# A nanobody on the helical face of a monooxygenase

The starting design was a nanobody of 117 residues, set against a mostly helical surface of its target, an Actinomycetes protein of the antibiotic biosynthesis monooxygenase subfamily.

The target sequence: MAVWEIVRITVPEGEQEDFETVVRRYLPALQEEKGCLDLKLLRATDAEGALLLCVAWESKEYHTEVFTKTETFAEFAGVMAPYFVSPPEAFHAEVVINGLDSTR

The starting nanobody: EVQLVESGGGLVQPGGSLTLSCAASGFTFNDYLMAWYRQAPGKKRELVAYILDDLAKNYMKSVKGRFTISRDNAKNSVYLQMNSLRAEDTAVYYCAAIYRYFTIVYWGQGTLVTVSS

The predicted pose of the binder on its target:
């Protein structure tokens, strides 16, 4: 069952686009991670400088025990860390309702 | 209280060597990705090297082959051996500790390295 990692990140004023560019640069490396199923970076439209990094993992253990031991993780974490204004809020979640038909 | 204290910076001639040390306290050191960053005047802080363990470490391209990162978990310390130093390596060097799940980042106060004739 897929597990979503949800990370709320606040970046400095004026650096949001640079941060988004950094995340986009690492998408090819994340696509090579078999246990990384999806990634969404959401920009908050009513909270200045806030973004949500949402990553779907094949399991929590893939994220916490496998991915965190890879060079991809270390490099990605390392380039993002200077952008954090405050400690990110993070947790894991699973989808309990997958409700509306997206073909509309 | 979390502390990261860097030491070993100084003035060195081009081609010279320095060893930076970072002593950590106040957290479970073994659970953290340890890293060295640097910030030259007028530039953004950039990642220099990181280490999870002996098998999971890497370096920025311009320092690969010249710098070696290591950690001693028994001493709660991380080191950066810098060889064949160049003028462009002049910067304030920062130790950082990053929790493996992106939830916590700690920074040291920095140590200045100046490479000059």
């Amino acid at each position: 069952m897929a597990v979503w990692e949800i990370v709320r990140i606040t970046v400095p004023e004026g650096e949001q686009e640079d941060f988004e560019t950094v995340v986009r640069r690492y998408l090819p490396a994340l696509q090579e991670e078999k246990g990384c199923l999806d990634l969404k970076l959401l920009r908050a439209t009513d909270a200045e400088g806030a973004l949500l990094l949402c990553v779907a993992w094949e399991s929590k253990e893939y994220h916490t025990e496998v991915f965190t031991k890879t060079e991809t993780f270390a490099e990605f974490a390392g380039v993002m860390a200077p952008y954090f204004v405050s400690p990110p809020e993070a947790f894991h979640a699973e989808v309990v309702i997958n409700g509306l038909d997206s073909t509309r | 209280e979390v502390q990261l204290v860097e030491s070993g910076g100084g003035l060195v001639q081009p081609g010279g060597s320095l060893t930076l040390s970072c002593a950590a306290s106040g957290f479970t050191f073994n659970d953290y990705l340890m890293a060295w960053y640097r910030q030259a005047p007028g530039k953004k802080r950039e990642l220099v090297a990181y280490i999870l363990d002996d098998l999971a470490k890497n370096y920025m391209k311009s320092v690969k082959g010249r710098f070696t990162i290591s950690r001693d978990n028994a001493k709660n310390s991380v080191y950066l051996q810098m060889n064949s130093l160049r003028a462009e390596d002049t910067a304030v060097y920062y130790c950082a500790a990053i929790y493996r799940y992106f939830t916590i980042v700690y920074w040291g106060q920095g140590t200045l390295v100046t490479v000059s004739s």

All structures and binding effects here were computed rather than measured. Numbering runs sequentially along each chain, not by an antibody scheme.

The binder's framework took part directly: Y37, L47 and W107 covered the target's G78, A81 and P82, and K44 formed a salt bridge with target D18. L33 in CDR1 and Y50 in CDR2 met at target A74, while CDR3 spread from target H63 across F73 and A77 to A90. Each step altered the baseline, meaning the best design up to that point.

## CDR1 and CDR3 against the helices

We began with L to Y at position 33 versus the starting design, and the predicted advantage went to the start. The leucine had rested against target A74. The variant could not be placed reliably, so crowding by the larger ring is only a possibility.

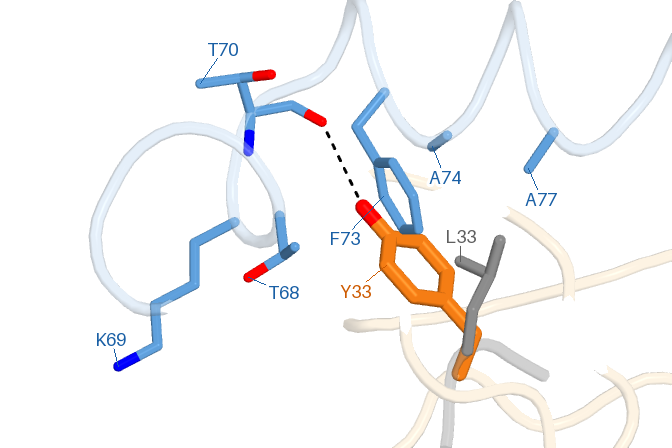
L to Y at position 33, with the old side chain gray, the new one orange and target residues, including F73, A74 and A77, blue. Here and below, any dashes link polar atoms that lie close in one sampled model; the text counts only contacts that most of the models share.

Next, I to V at position 98 and F to Y at position 102 were evaluated together, and the prediction was unfavorable. Binder I98 had touched target A77 and A81, and F102 had met target F73, A77 and M80. Both changes reduced hydrophobicity at a nonpolar patch, but the resulting structure was uncertain and neither could be blamed alone.

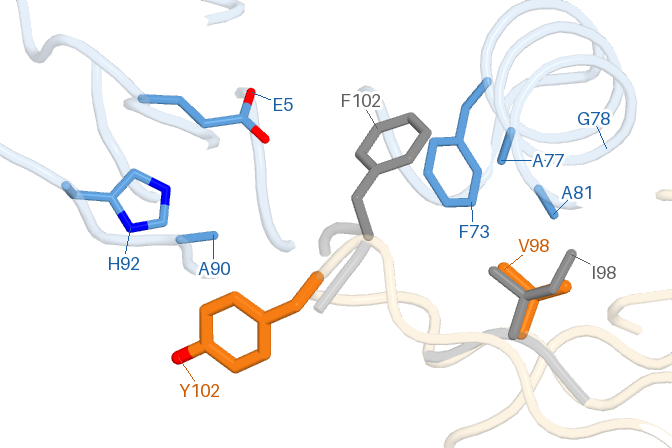
I to V at position 98 and F to Y at position 102, laid onto the earlier pose near target F73, A77 and A81.

With R to G at position 100, predicted affinity fell. The arginine had leaned on target T68. Glycine removes that side chain and loosens a loop, and either might have mattered, though no dependable structure emerged.

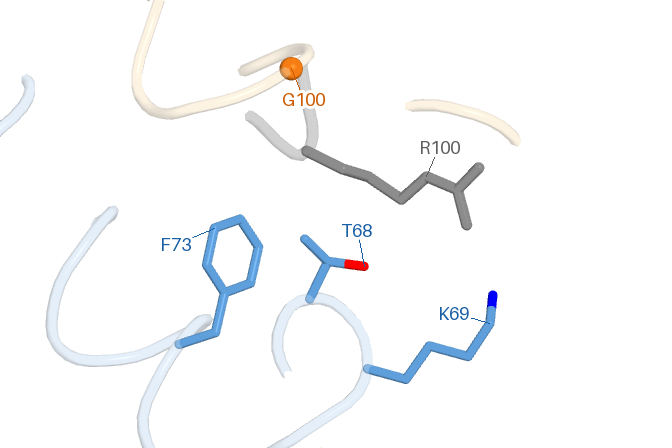
R to G at position 100, beside target T68, K69 and F73.

With N to R at position 58 and F to I at position 102, the target was engaged less well in the model. Binder N58 had no stable partner, whereas F102 lay on the nonpolar patch. Losing the ring may have hurt, but the changes came together and the variant's placement was unclear.

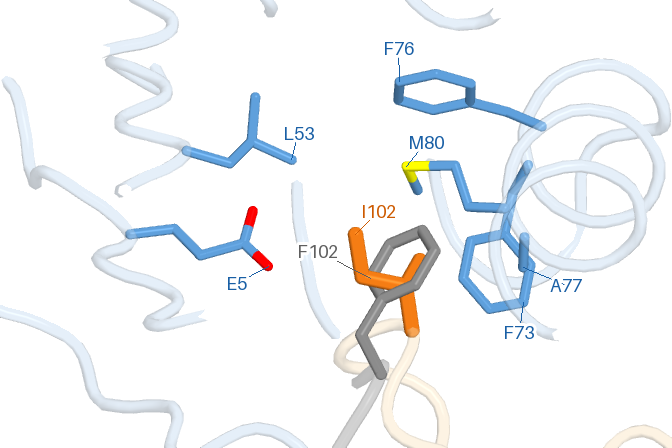
F to I at position 102, near target F73, A77 and M80.

Given T to L at position 103, the binder was expected to bind far better. The threonine had touched target A90; leucine reached F73, A77 and F84 instead, probably suiting that greasy surface better than a short, polar side chain could. Its neighbors adjusted, with F102 giving up target F73 and A77 and Y101 leaving T68, while binder L52 gained target A74. This became the baseline.

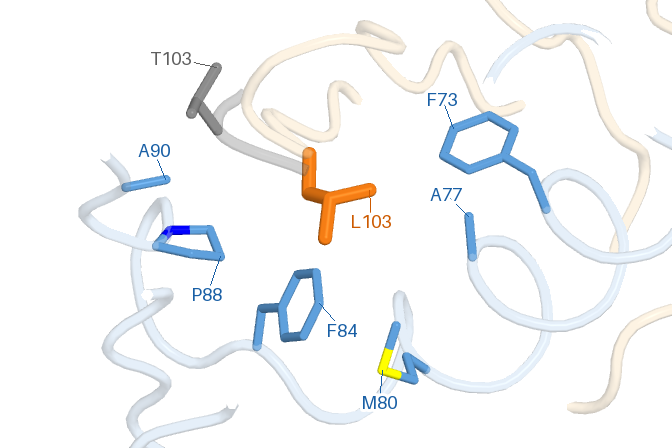
T to L at position 103, among target F73, A77, F84 and A90.

## CDR2 and the flanks of CDR3

Introduced into that baseline, Y to R at position 50 and R to S at position 100 produced a large predicted loss. R50 kept target A74 and E75 and added a salt bridge to E71, and S100 still met target T68 and F73. Binder L52 lost target K69, but the contacts hardly explained so large a drop. A new salt bridge did not guarantee a better design.

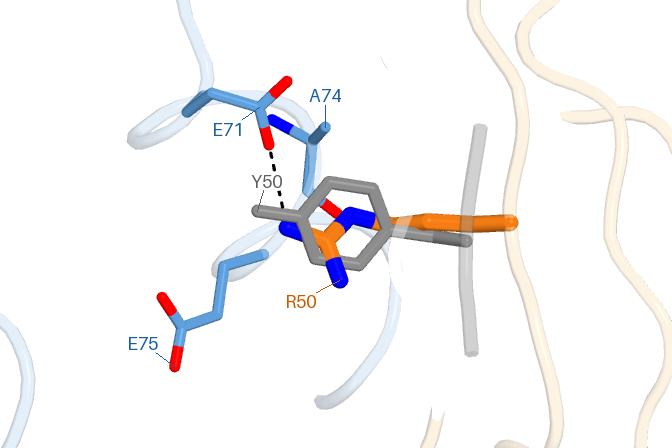
Y to R at position 50, facing target E71, A74 and E75.

L to F at position 52 with Y to A at position 101, set against the baseline, left the baseline far ahead in predicted binding. L52 had touched target K69 and A74, but phenylalanine found no lasting partner. A101 gave up target T64 and only grazed E5 and H63, and binder I98 lost target A81. Either change could have contributed to this thinner interface.

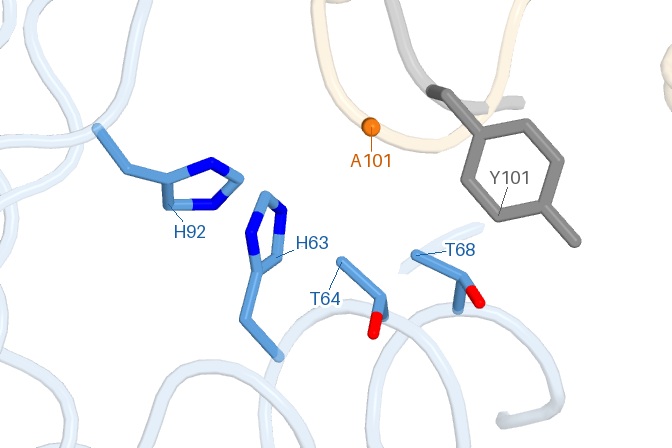
Y to A at position 101, near target H63, T64 and T68.

For V to F at position 105, the computed verdict was strongly unfavorable. Valine had fitted against target A81 and F84. The variant had no trustworthy pose; perhaps the space was too tight for a ring.

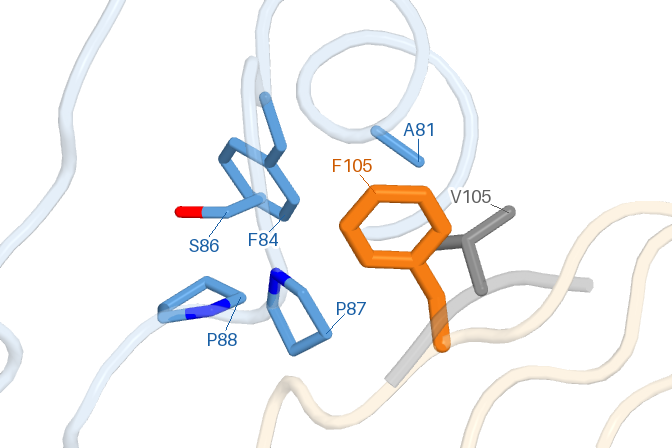
V to F at position 105, beside target A81, F84 and P88.

With Y to K at position 50, modelled affinity fell sharply. The tyrosine had lain across target A74 and E75, and the lysine variant's position was unresolved. Despite the glutamates nearby, this site seemed to prefer a broad ring to a flexible positive chain.

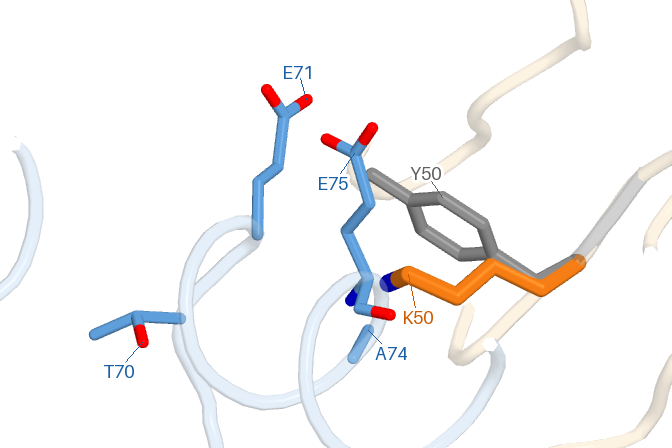
Y to K at position 50, laid onto the earlier pose near target E71, A74 and E75.

With A to L at position 56, predicted engagement was better than the baseline's. Alanine had just brushed target E71, while leucine lay along K69, T70 and E71. Even polar residues offer carbon surfaces, and covering these apparently outweighed two losses: binder K44's salt bridge to target D18 and L52's contact with target A74. The change was carried forward.

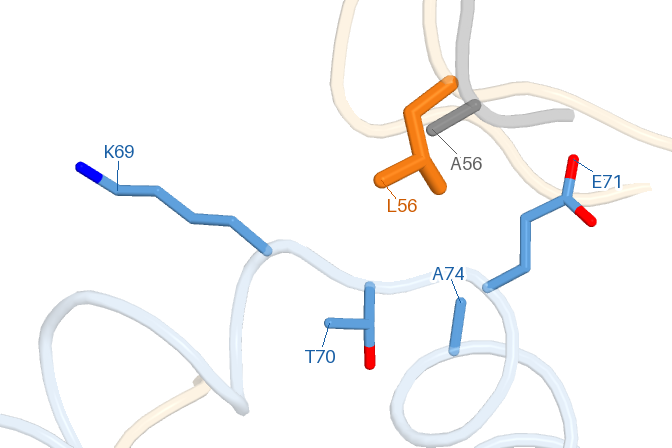
A to L at position 56, alongside target K69, T70 and E71.

Given Y to F at position 50 and L to I at position 103, the binder was expected to bind worse. F50 retained target A74 and E75, and binder K44's salt bridge returned, but I103 held only target F84, losing F73 and A77. That suggested leucine's shape mattered, although the missing tyrosine hydroxyl could also have counted.

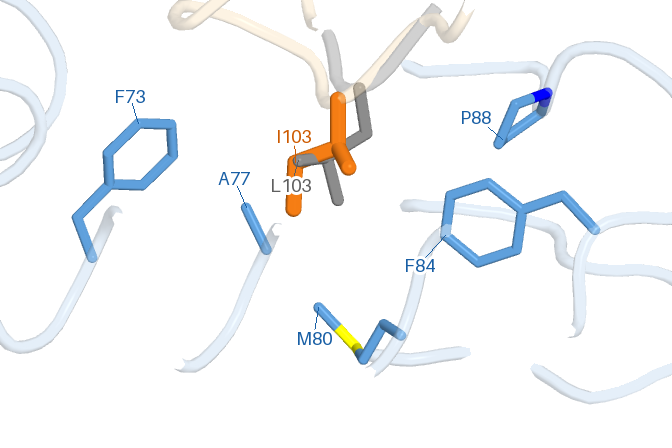
L to I at position 103, near target F73, A77 and F84.

N to W at position 58 produced a large loss in computed binding. Asparagine had skimmed target E71 and E75, and tryptophan skimmed only E75. The extra bulk bought no packing, but the contacts left the size of the loss unexplained.

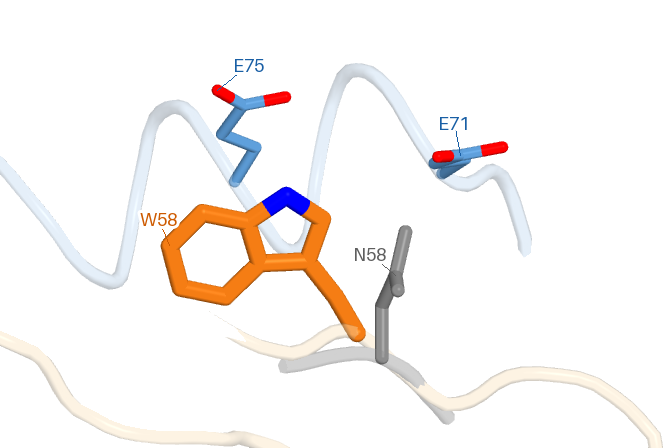
N to W at position 58, near target E71 and E75.

Y to R at position 50 plus Y to L at position 101, versus the baseline, gave the baseline a wide predicted advantage. The tyrosines had covered target A74 and E75, and T64, respectively. No reliable pose separated the two effects, but a positive residue at 50 again accompanied a large loss.

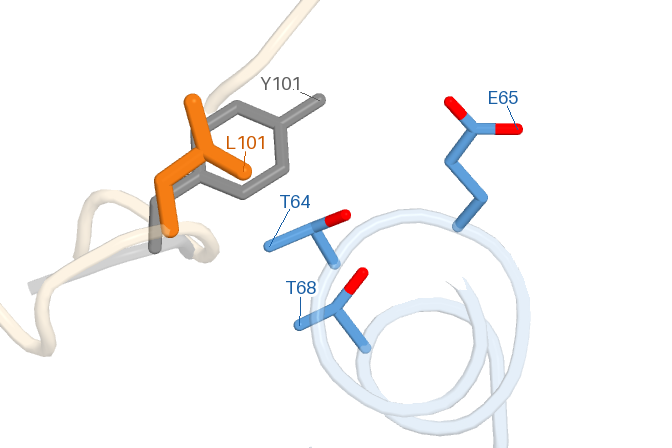
Y to L at position 101, beside target T64, E65 and T68.

## CDR1 and the rim of the interface

L to I at position 33 with F to L at position 102 drew an unfavorable prediction. I33 kept target A74 and added F73. Binder F102, by now against target A90 and H92, retained only A90 as leucine. Either that loss or isoleucine's different branching might have been responsible.

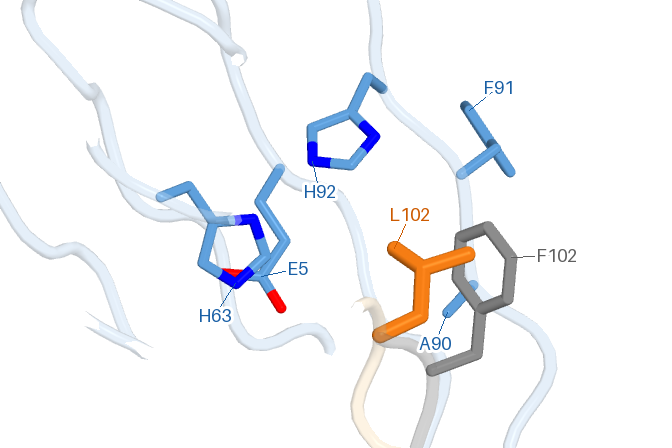
F to L at position 102, near target A90 and H92.

With Y to H at position 99 and F to S at position 102, predicted affinity rose. Neither residue at 99 held the target steadily, and serine traded the ring's contacts with target A90 and H92 for a light touch on P88 and A90. Binder K44 regained target D18, while L103 lost target A77. The contacts did not clearly explain the gain, and neither change earned sole credit. Both entered the baseline.

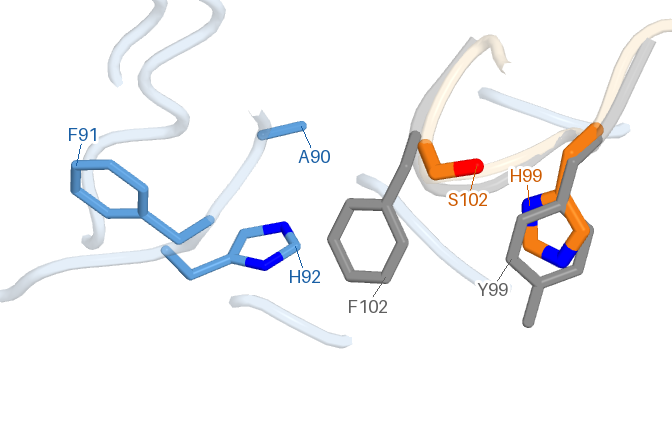
Y to H at position 99 and F to S at position 102, with target A90, F91 and H92.

With L to F at position 33, modelled engagement was worse. The ring reached beyond target A74 to F73 and A77, but binder L56 lost target E71 and I98 lost target A77. It seemed to gain contacts at the expense of other residues.

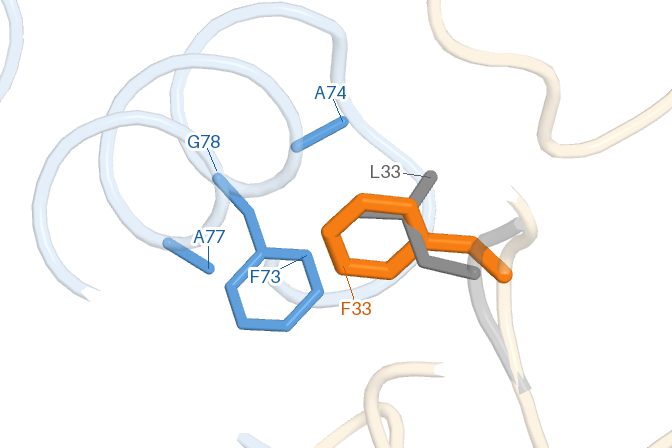
L to F at position 33, facing target F73, A74 and A77.

Given D to S at position 54, the binder was expected to bind about the same. Neither side chain made a lasting target contact, consistent with a tie, and the baseline kept its aspartate.

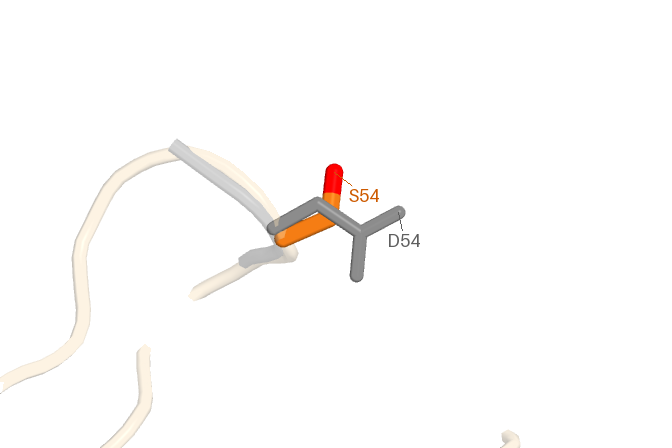
D to S at position 54, with no target residue close enough to draw.

Introduced together, L to Y at position 33 and R to K at position 100 produced a large predicted loss. Y33 kept target A74, added F73 and hydrogen-bonded to the T68 backbone. Binder R100, though close to the like-charged target K69, had hydrogen-bonded to T68 and lain against T68 and F73; lysine only grazed them. Binder Y101 gained target H92 and L103 regained A77, while L52 lost K69. Lysine may have been a poor substitute for arginine's flat, hydrogen-bonding tip, but tyrosine at 33 had also fared worse alone.

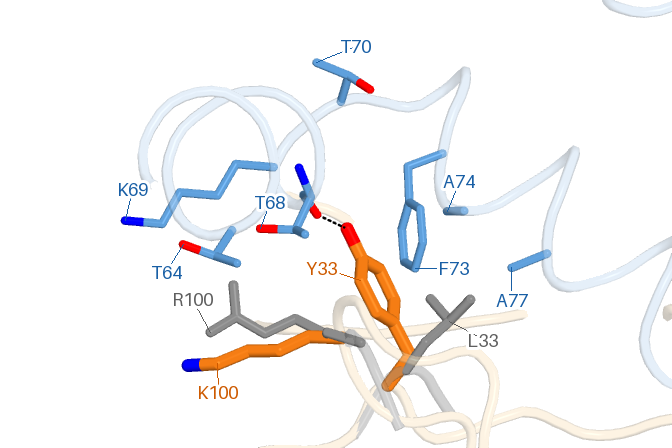
L to Y at position 33 and R to K at position 100, near target T68, K69, F73 and A74.

## The whole interface

The best design carried A to L at position 56, Y to H at position 99, F to S at position 102 and T to L at position 103. It was predicted to bind far better than the start, with a confidently modelled interface.

Its sequence: EVQLVESGGGLVQPGGSLTLSCAASGFTFNDYLMAWYRQAPGKKRELVAYILDDLLKNYMKSVKGRFTISRDNAKNSVYLQMNSLRAEDTAVYYCAAIHRYSLIVYWGQGTLVTVSS

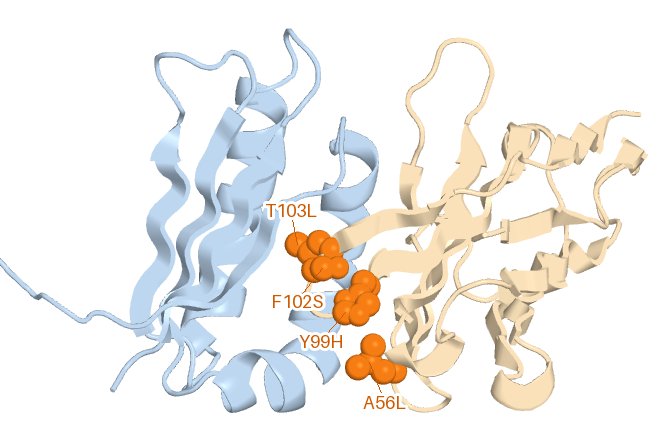
The final complex, with the target pale blue, the binder pale orange and side chains that differ from the start as orange spheres.

The predictions favored hydrophobic side chains of suitable reach: leucine at binder position 103 against target F73 and F84, and leucine at 56 along target K69 to E71. They favored keeping L33 and Y50 over target A74, R100 at target T68, and a compact V105 by target A81 and F84. Binder L52, I98 and Y101 also carried contacts, though they were changed only in pairs, as were the favored H99 and S102. Framework residues Y37, K44, L47 and W107 completed the interface and were never varied.

What the predictions discouraged was aromatic bulk at binder positions 33, 58 and 105, a positive charge at 50, and glycine at 100. They favored covering the target's exposed carbon surfaces while leaving room for the side chains already there.